# A nanobody against an MmcQ/YjbR family protein

The target is an MmcQ/YjbR family DNA-binding protein from Candidatus Saccharibacteria.

Target sequence: MSESEVRQLIAGYDGVVLDDRSTPELAIYSIKGQVMAVVHPGSQPVSIGLRCDPNLGELLRRQYESVSLESGLNKKRFINILLVGQLSDEEIKSQIRHAYEETNRLLTAGS

Starting nanobody, numbered sequentially along the chain: DVQLVESGGGLVQPGGSLRLSCAASESISIFDIIAWYRQGPGEQRELVAVILGTKTKIYADSVKGRFTISRDNAKNMVYLLMSNLRPEDTAVYYCNRINKGPWGQGTQVTVSS

Backbone model:
């Protein structure tokens, strides 16, 4: 998937906004102030950070070199994915949906 | 809301094989992340196998090479094929969409010599 396709998909989820904390080097997508996803424009290769269940994230990082910790965010709750890596477009879309669902779960549980 | 029902557990000897089934009450999206968990006596529930989409399969180290997760979207089924079973695999096994409770009743697997 391209950077623009990923950004369109993330922004298409209900309640997701491009967060005011964003910079040209870091596009932050949030739901009611809770960070769901980040996109690293201009990184080589292009990468995204996604909120992820900690146990799933650990398994993904062990299995795929193209999946790592998101160094700018809570390492227990976020993974980094190279868009031109080991995960297919279908699998990246699954992780984006998971990030949306996890972010909403935290908002519901925390309220 | 999708309900997931586990079945196929039983008593098996060490080295044996068993296939667990997870039946969904309605269609599951290919973007749902489906997992098998297990919980031994007095232990916390642990994630043992995950299927992403239709073909990507991820395993805990403790079961890698012995367990296989698979998915049949036409039948709304997810399976866990367990081979070379060991006594430490004894647990109640659950399938679920990652962290989406509620949990089903599970299916008991007992590996006993």
């Amino acid at each position: 998937m391209s950077e623009s396709e990923v950004r369109q998909l993330i922004a298409g989820y209900d309640g997701v906004v491009l967060d005011d904390r964003s910079t040209p080097e870091l596009a932050i997508y949030s739901i009611k102030g809770q960070v769901m996803a980040v996109v690293h424009p201009g990184s080589q290769p292009v990468s995204i950070g996604l909120r992820c269940d900690p146990n799933l994230g650990e398994l993904l990082r062990r299995q795929y070199e193209s999946v790592s910790l998101e160094s700018g965010l809570n390492k227990k709750r976020f993974i980094n994915i190279l868009l031109v890596g080991q995960l297919s477009d279908e699998e990246i879309k699954s992780q984006i949906r998971h990030a949306y669902e996890e972010t909403n779960r935290l908002l519901t549980a925390g309220s | 809301d999708v309900q997931l029902v586990e079945s196929g557990g039983g008593l098996v000897q060490p080295g044996g094989s068993l296939r667990l089934s997870c039946a969904a009450s309605e269609s599951i999206s290919i973007f749902d992340i489906i997992a098998w968990y297990r919980q031994g006596p007095g232990e916390q529930r642990e994630l043992v196998a995950v299927i992403l989409g239709t073909k990507t399969k991820i395993y805990a180290d403790s079961v890698k090479g012995r367990f296989t997760i698979s998915r049949d979207n036409a039948k709304n089924m997810v399976y866990l094929l367990m081979s070379n079973l060991r006594p430490e695999d004894t647990a109640v096994y659950y399938c679920n969409r990652i962290n989406k409770g509620p949990w089903g009743q599970g299916t008991q697997v007992t590996v006993s010599s």

All structures and binding outcomes here are computed predictions, with no experimental measurement behind them.

## Round 1: F31L and L52I

For F31L with L52I, predicted binding is higher, and the pair becomes the current lead. In CDR1, F31 lies against target E90, K93 and S94, while the smaller L31 meets K93 and R97. In CDR2, L52 only grazes the target, whereas I52 settles against target E91. Binder I30 and T54 lose their contacts with target E90. A better aliphatic fit may outweigh those losses, but the two mutations share the credit.

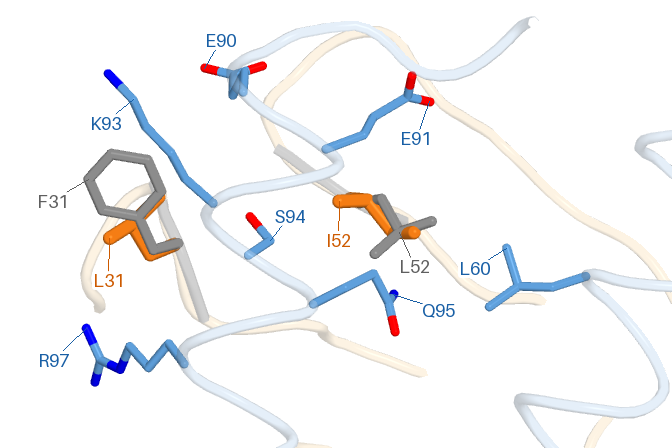
F31L and L52I, with old side chains gray, new ones orange and target residues, including E91, K93 and R97, blue. Throughout, dashed lines are the polar contacts of just the one model drawn; only those that persist from model to model count as bonds in the text.

## Round 2: L31F and I58Y

If L31F and I58Y go in together, the design is expected to fall far behind the current lead. No reliable complex emerges. The starting design accommodates F31, so suspicion falls on CDR2 position 58, where tyrosine may be too bulky for the space isoleucine fills against target L59, L60 and Q63.

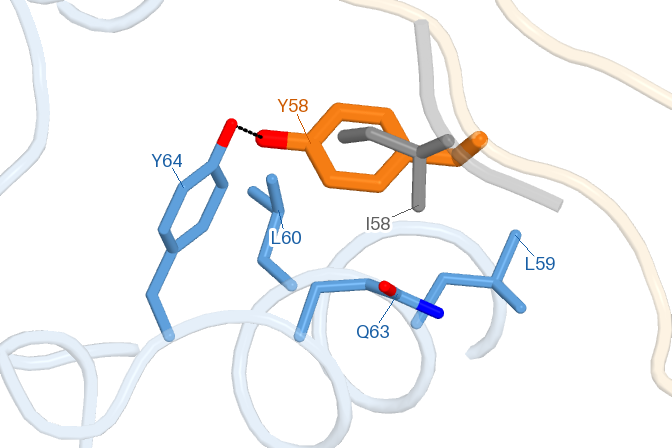
I58Y with target L59, L60, Q63 and Y64.

## Round 3: T56S and I98L

Think of T56S with I98L as neutral for predicted binding; neither is kept. In CDR2, T56 hydrogen-bonds to target E91. Serine retains a backbone bond to E91 and adds a hydrogen bond to target Y64. In CDR3, L98 stays on target H98 but trades D53 for L56. Binder I33 leaves target L56 and binder N99 loses its bond to D53, so gains and losses may cancel.

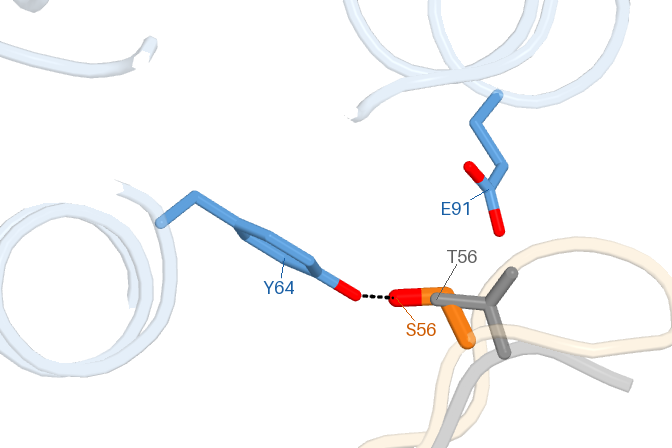
T56S with target Y64 and E91.

## Round 4: I98V

The predicted effect of I98V on target engagement is negligible, and the current lead stands. Valine touches target D53 and H98 just as isoleucine does, suggesting that the extra carbon contributes little.

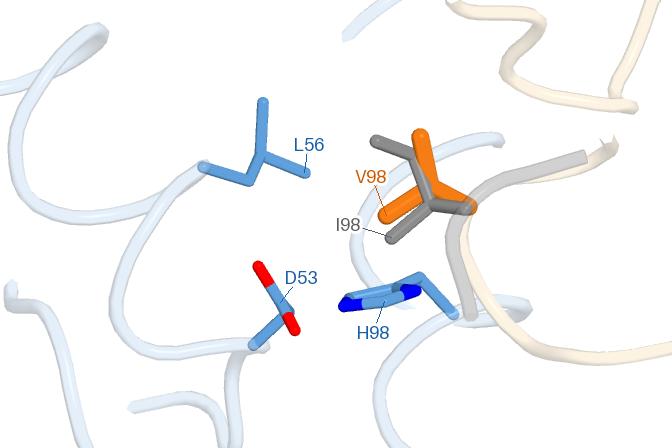
I98V with target D53, L56 and H98.

## Round 5: T56I and I98V

T56I and I98V make the nanobody bind better in the model, and both carry forward. I56 gives up threonine's hydrogen bond to target E91 and rests against Y64, L87 and E91. V98 keeps the same partners, while binder framework residue L47 loses target N55. Since I98V alone is neutral, the gain probably comes from placing a nonpolar side chain beside the target's aromatic ring.

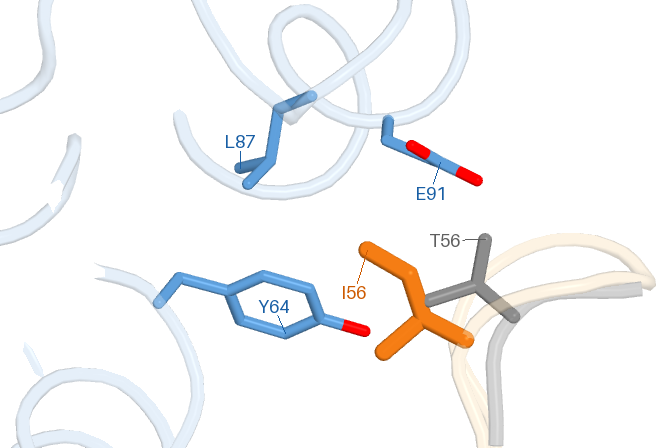
T56I with target Y64, L87 and E91.

## Round 6: I56V

With I56V, predicted binding holds steady, so the current lead keeps isoleucine. Valine still covers target Y64 and E91 but falls short of L87, and binder L47 regains target N55. The L87 contact appears dispensable.

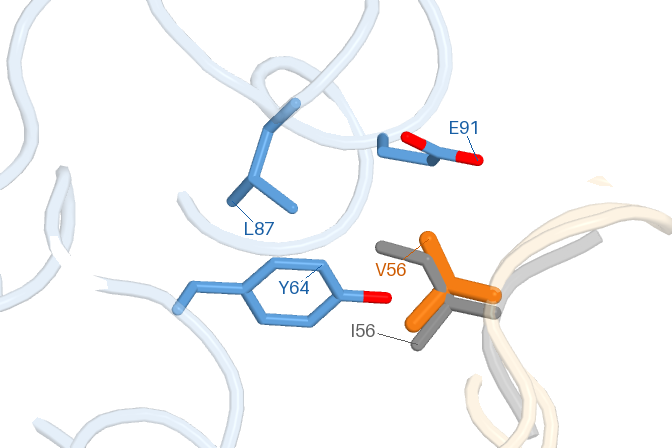
I56V with target Y64, L87 and E91.

## Round 7: K55R

For K55R, predicted binding is higher, giving a new lead. Lysine at this CDR2 position scarcely reaches target E91. Arginine forms a salt bridge with it and a hydrogen bond to the backbone of target Q86, although binder K57 loses its backbone bond to target Q63. The charge is unchanged, so the benefit likely comes from the reach and multiple donors of the guanidinium group.

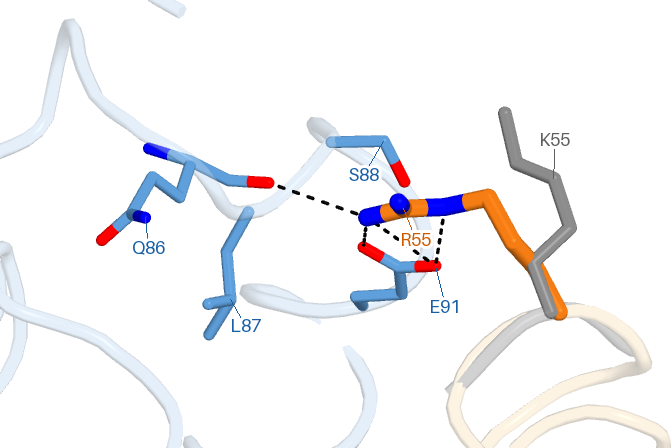
K55R with target Q86, L87, S88 and E91.

## Round 8: I56V

If I56V is tried with R55 in place, it should come out level with the current lead in predicted binding. Valine again keeps target Y64 and E91 and loses L87, while binder K57 recovers its bond to target Q63. Either beta-branched hydrophobic residue seems adequate, and isoleucine stays.

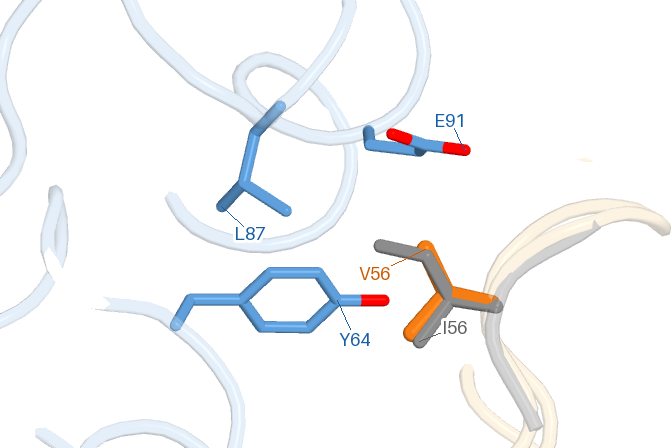
I56V with target Y64, L87 and E91.

## Round 9: R55T and N99Y

Think of R55T with N99Y as a large downgrade to predicted binding; both are dropped. T55 hydrogen-bonds to target E91 but loses the salt bridge and the Q86 bond. In CDR3, N99 bonds to target D53 and touches E102, whereas tyrosine merely brushes E101, E102 and R105. Binder L31 also loses some contact with target S94. Two polar anchors weaken at once, so the cost cannot be assigned to either.

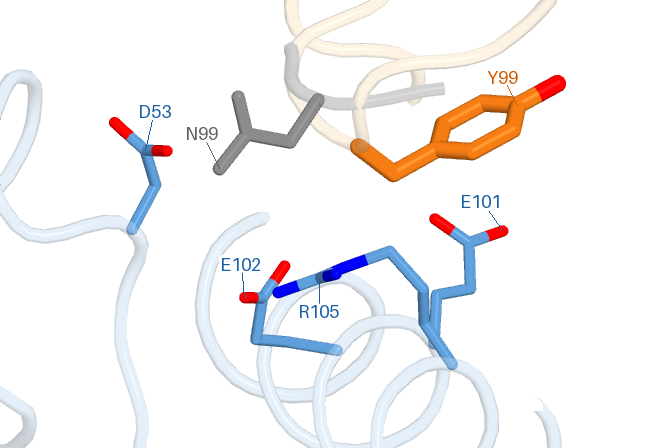
N99Y with target D53, E101, E102 and R105.

## Round 10: I52L

The effect of I52L on predicted engagement is a sharp reduction, and the current lead is unchanged. Leucine keeps target E91 and adds S94 and Q95, while binder I33 loses target S94. The contacts alone do not explain so large a drop. Isoleucine's branching may better suit the local shape and the neighboring binder residues.

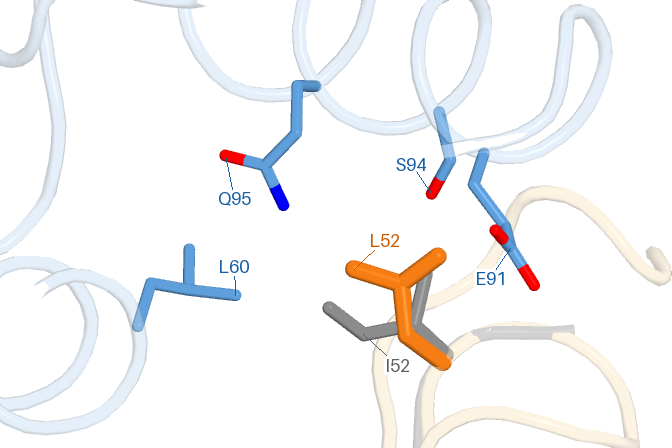
I52L with target L60, E91, S94 and Q95.

## Round 11: R55N and V98L

R55N and V98L make the modelled nanobody bind much worse, and neither is retained. N55 lacks both of arginine's polar links and hardly reaches target E91. L98 again swaps target D53 for L56, and binder I33 loses that same leucine. L98 is tolerated in the round 3 pair, so removing arginine is the likelier cause.

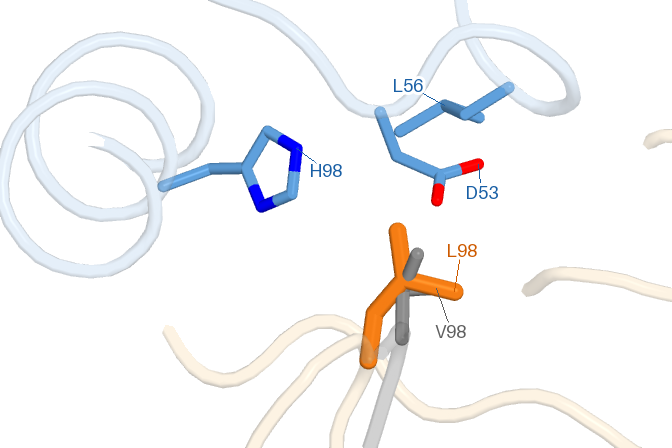
V98L with target D53, L56 and H98.

## Round 12: L31I and K57T

With L31I and K57T, predicted binding deteriorates versus the current lead, which stays. I31 preserves leucine's backbone bond to target S94 and its packing on S94 and R97, but loses K93. In CDR2, T57 makes a backbone bond to target Q63, which K57 only skims. The lost K93 contact may matter, though neither mutation is isolated.

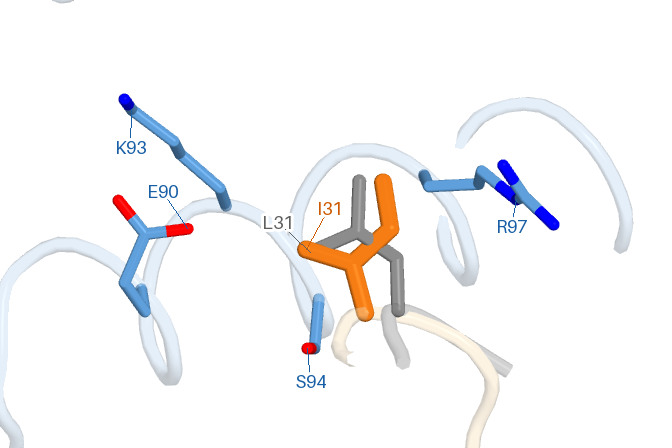
L31I with target E90, K93, S94 and R97.

## Round 13: G53R

For G53R, predicted binding is far lower, so glycine stays. G53 in CDR2 makes only glancing contact with target E90. Arginine adds a salt bridge to E90 and hydrogen bonds to its backbone and to target S94. However, binder I30 loses target E90, and binder L31 loses its packing on K93 and S94. The long side chain may crowd out CDR1, or the loop may need glycine's flexibility.

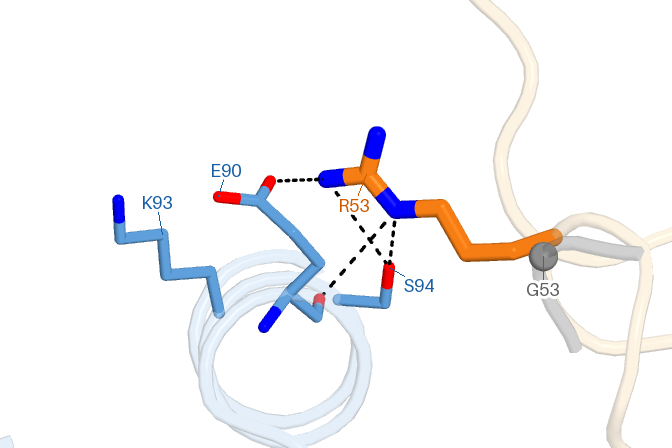
G53R with target E90, K93 and S94.

## Round 14: I52W and I56L

If I52W and I56L are combined, the prediction puts them far behind the current lead. W52 leaves target E91 for L56, L60 and Q95, hydrogen-bonding to the last. Binder L56 keeps target Y64 and E91 but misses L87. Binder I30, I33 and V98 lose target E90, L56 and H98, respectively. Valine at 56 loses L87 harmlessly, so the bulky tryptophan is the more plausible source of this widespread disruption.

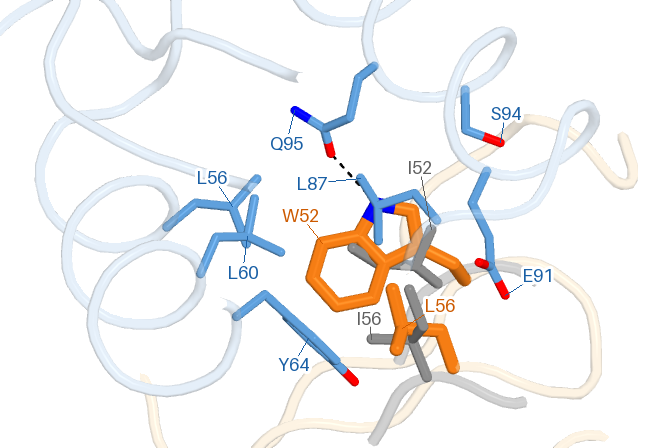
I52W and I56L with target residues including L56, L60, Y64, E91 and Q95.

## Round 15: I52K

Think of I52K as a severe downgrade to predicted binding; it is not adopted. Isoleucine's contact with target E91 might suggest room for a salt bridge, yet lysine yields no trustworthy binding mode. The site is probably too enclosed for a long, charged side chain.

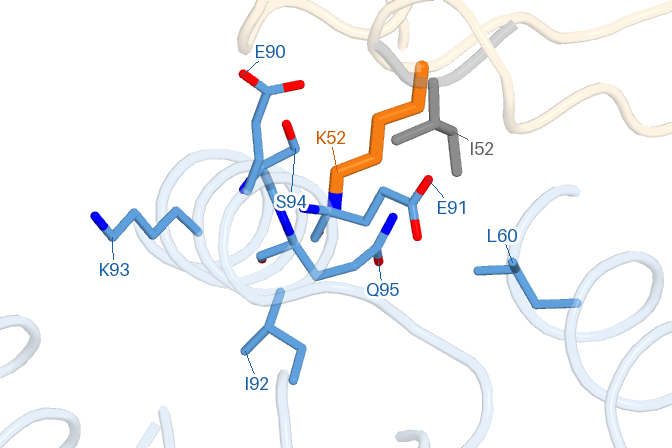
I52K laid onto the earlier design's pose, with target residues including L60, E91, S94 and Q95.

## Round 16: I52D and N99S

Together, I52D and N99S greatly reduce predicted engagement, leaving the current lead in place. The model finds no convincing complex. Aspartate would put a negative charge where I52 meets target E91, and serine may be too short to keep N99's bond to target D53. Either could contribute.

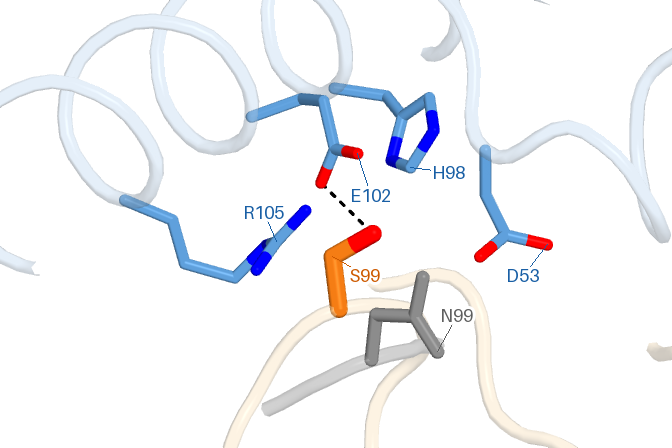
N99S with target D53, H98, E102 and R105.

## Round 17: L31K and I33L

L31K and I33L are predicted to make the nanobody bind far worse, and both are discarded. There is no dependable pose to inspect. Lysine would bring positive charge beside target K93 and R97, while I33L reshapes the CDR1 side chain that spans target L56, S94 and H98. Repulsion and poorer fit are both possible.

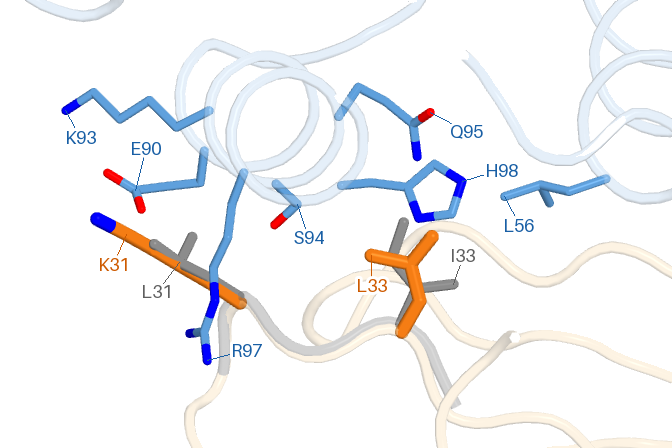
L31K and I33L with target residues including L56, K93, S94, R97 and H98.

## Round 18: R55T and R97W

With R55T and R97W, predicted binding deteriorates steeply, and the current lead holds. T55 again retains only a hydrogen bond to target E91. In CDR3, binder R97 sits near the like-charged target R97; tryptophan removes that pairing but finds no stable partner. Binder D32 also ceases to sit close to target E101. Easing these repulsions apparently cannot offset the losses, which may stem from either mutation.

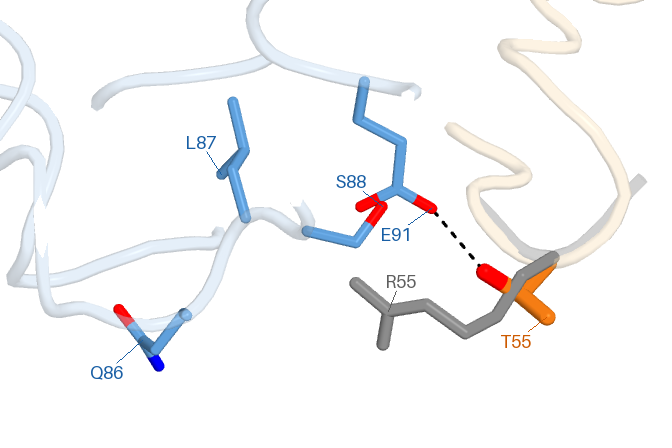
R55T with target Q86, L87, S88 and E91.

## Round 19: I58L

For I58L, predicted binding is higher, and the mutation joins the lead. I58 contacts target L59 and L60, and leucine extends this to Q63. Binder I52 gains target L60, and binder K57 restores its backbone bond to Q63. Moving the branch point seems to seat CDR2 more snugly on this helix.

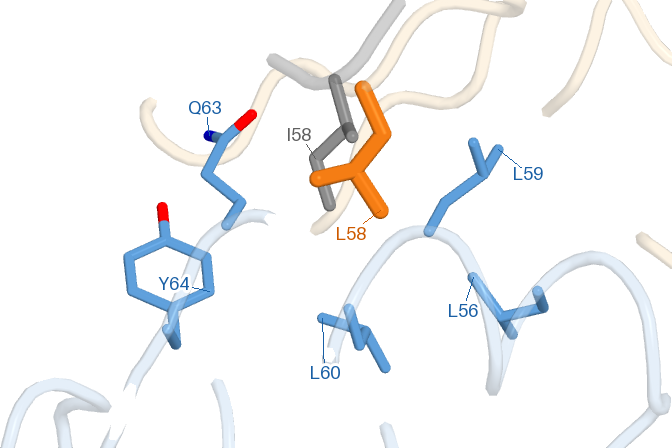
I58L with target L56, L59, L60, Q63 and Y64.

## What the predictions favor

The best design carries F31L, L52I, K55R, T56I, I58L and I98V. Its modelled interface is confident, and its predicted binding is far better than that of the starting nanobody.

Final sequence: DVQLVESGGGLVQPGGSLRLSCAASESISILDIIAWYRQGPGEQRELVAVIIGTRIKLYADSVKGRFTISRDNAKNMVYLLMSNLRPEDTAVYYCNRVNKGPWGQGTQVTVSS

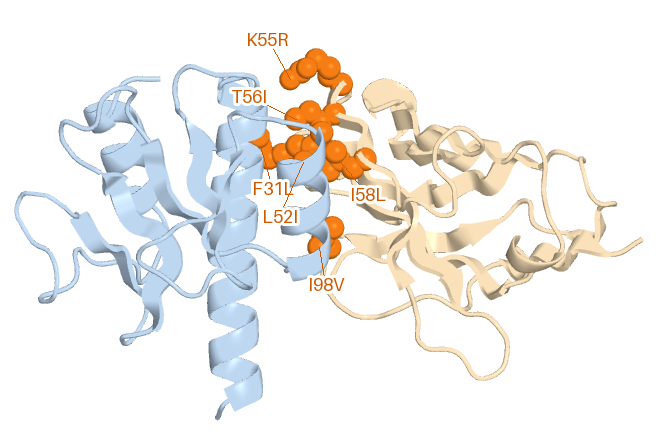
The final complex, with the target pale blue, the binder pale orange and side chains that differ from the start as orange spheres.

The predictions favor compact aliphatic side chains against the target's helices. In CDR2, that means isoleucine at 52 against target L60 and E91, isoleucine or valine at 56 beside Y64, and leucine at 58 on L59, L60 and Q63. In CDR1, binder L31 covers target K93, S94 and R97, and binder I33 spans L56, S94 and H98. In CDR3, valine or isoleucine serves at 98, against target D53 and H98.

Polar anchors complete the interface. Arginine at 55 has the best support, linking target E91 to the Q86 backbone; every pair that replaces it is predicted to bind far worse. The final model also retains salt bridges from binder D32 to target R97 and binder D61 to target R62, and a hydrogen bond from binder N99 to target D53, though none is tested alone.

The predictions argue against leucine or lysine at binder position 52 and arginine in place of G53. Evidence from paired mutations also discourages tryptophan or aspartate at 52, tyrosine at 58 and lysine at 31. Above all, they disfavor new contacts that come at the expense of CDR1 packing, even when those contacts include a salt bridge.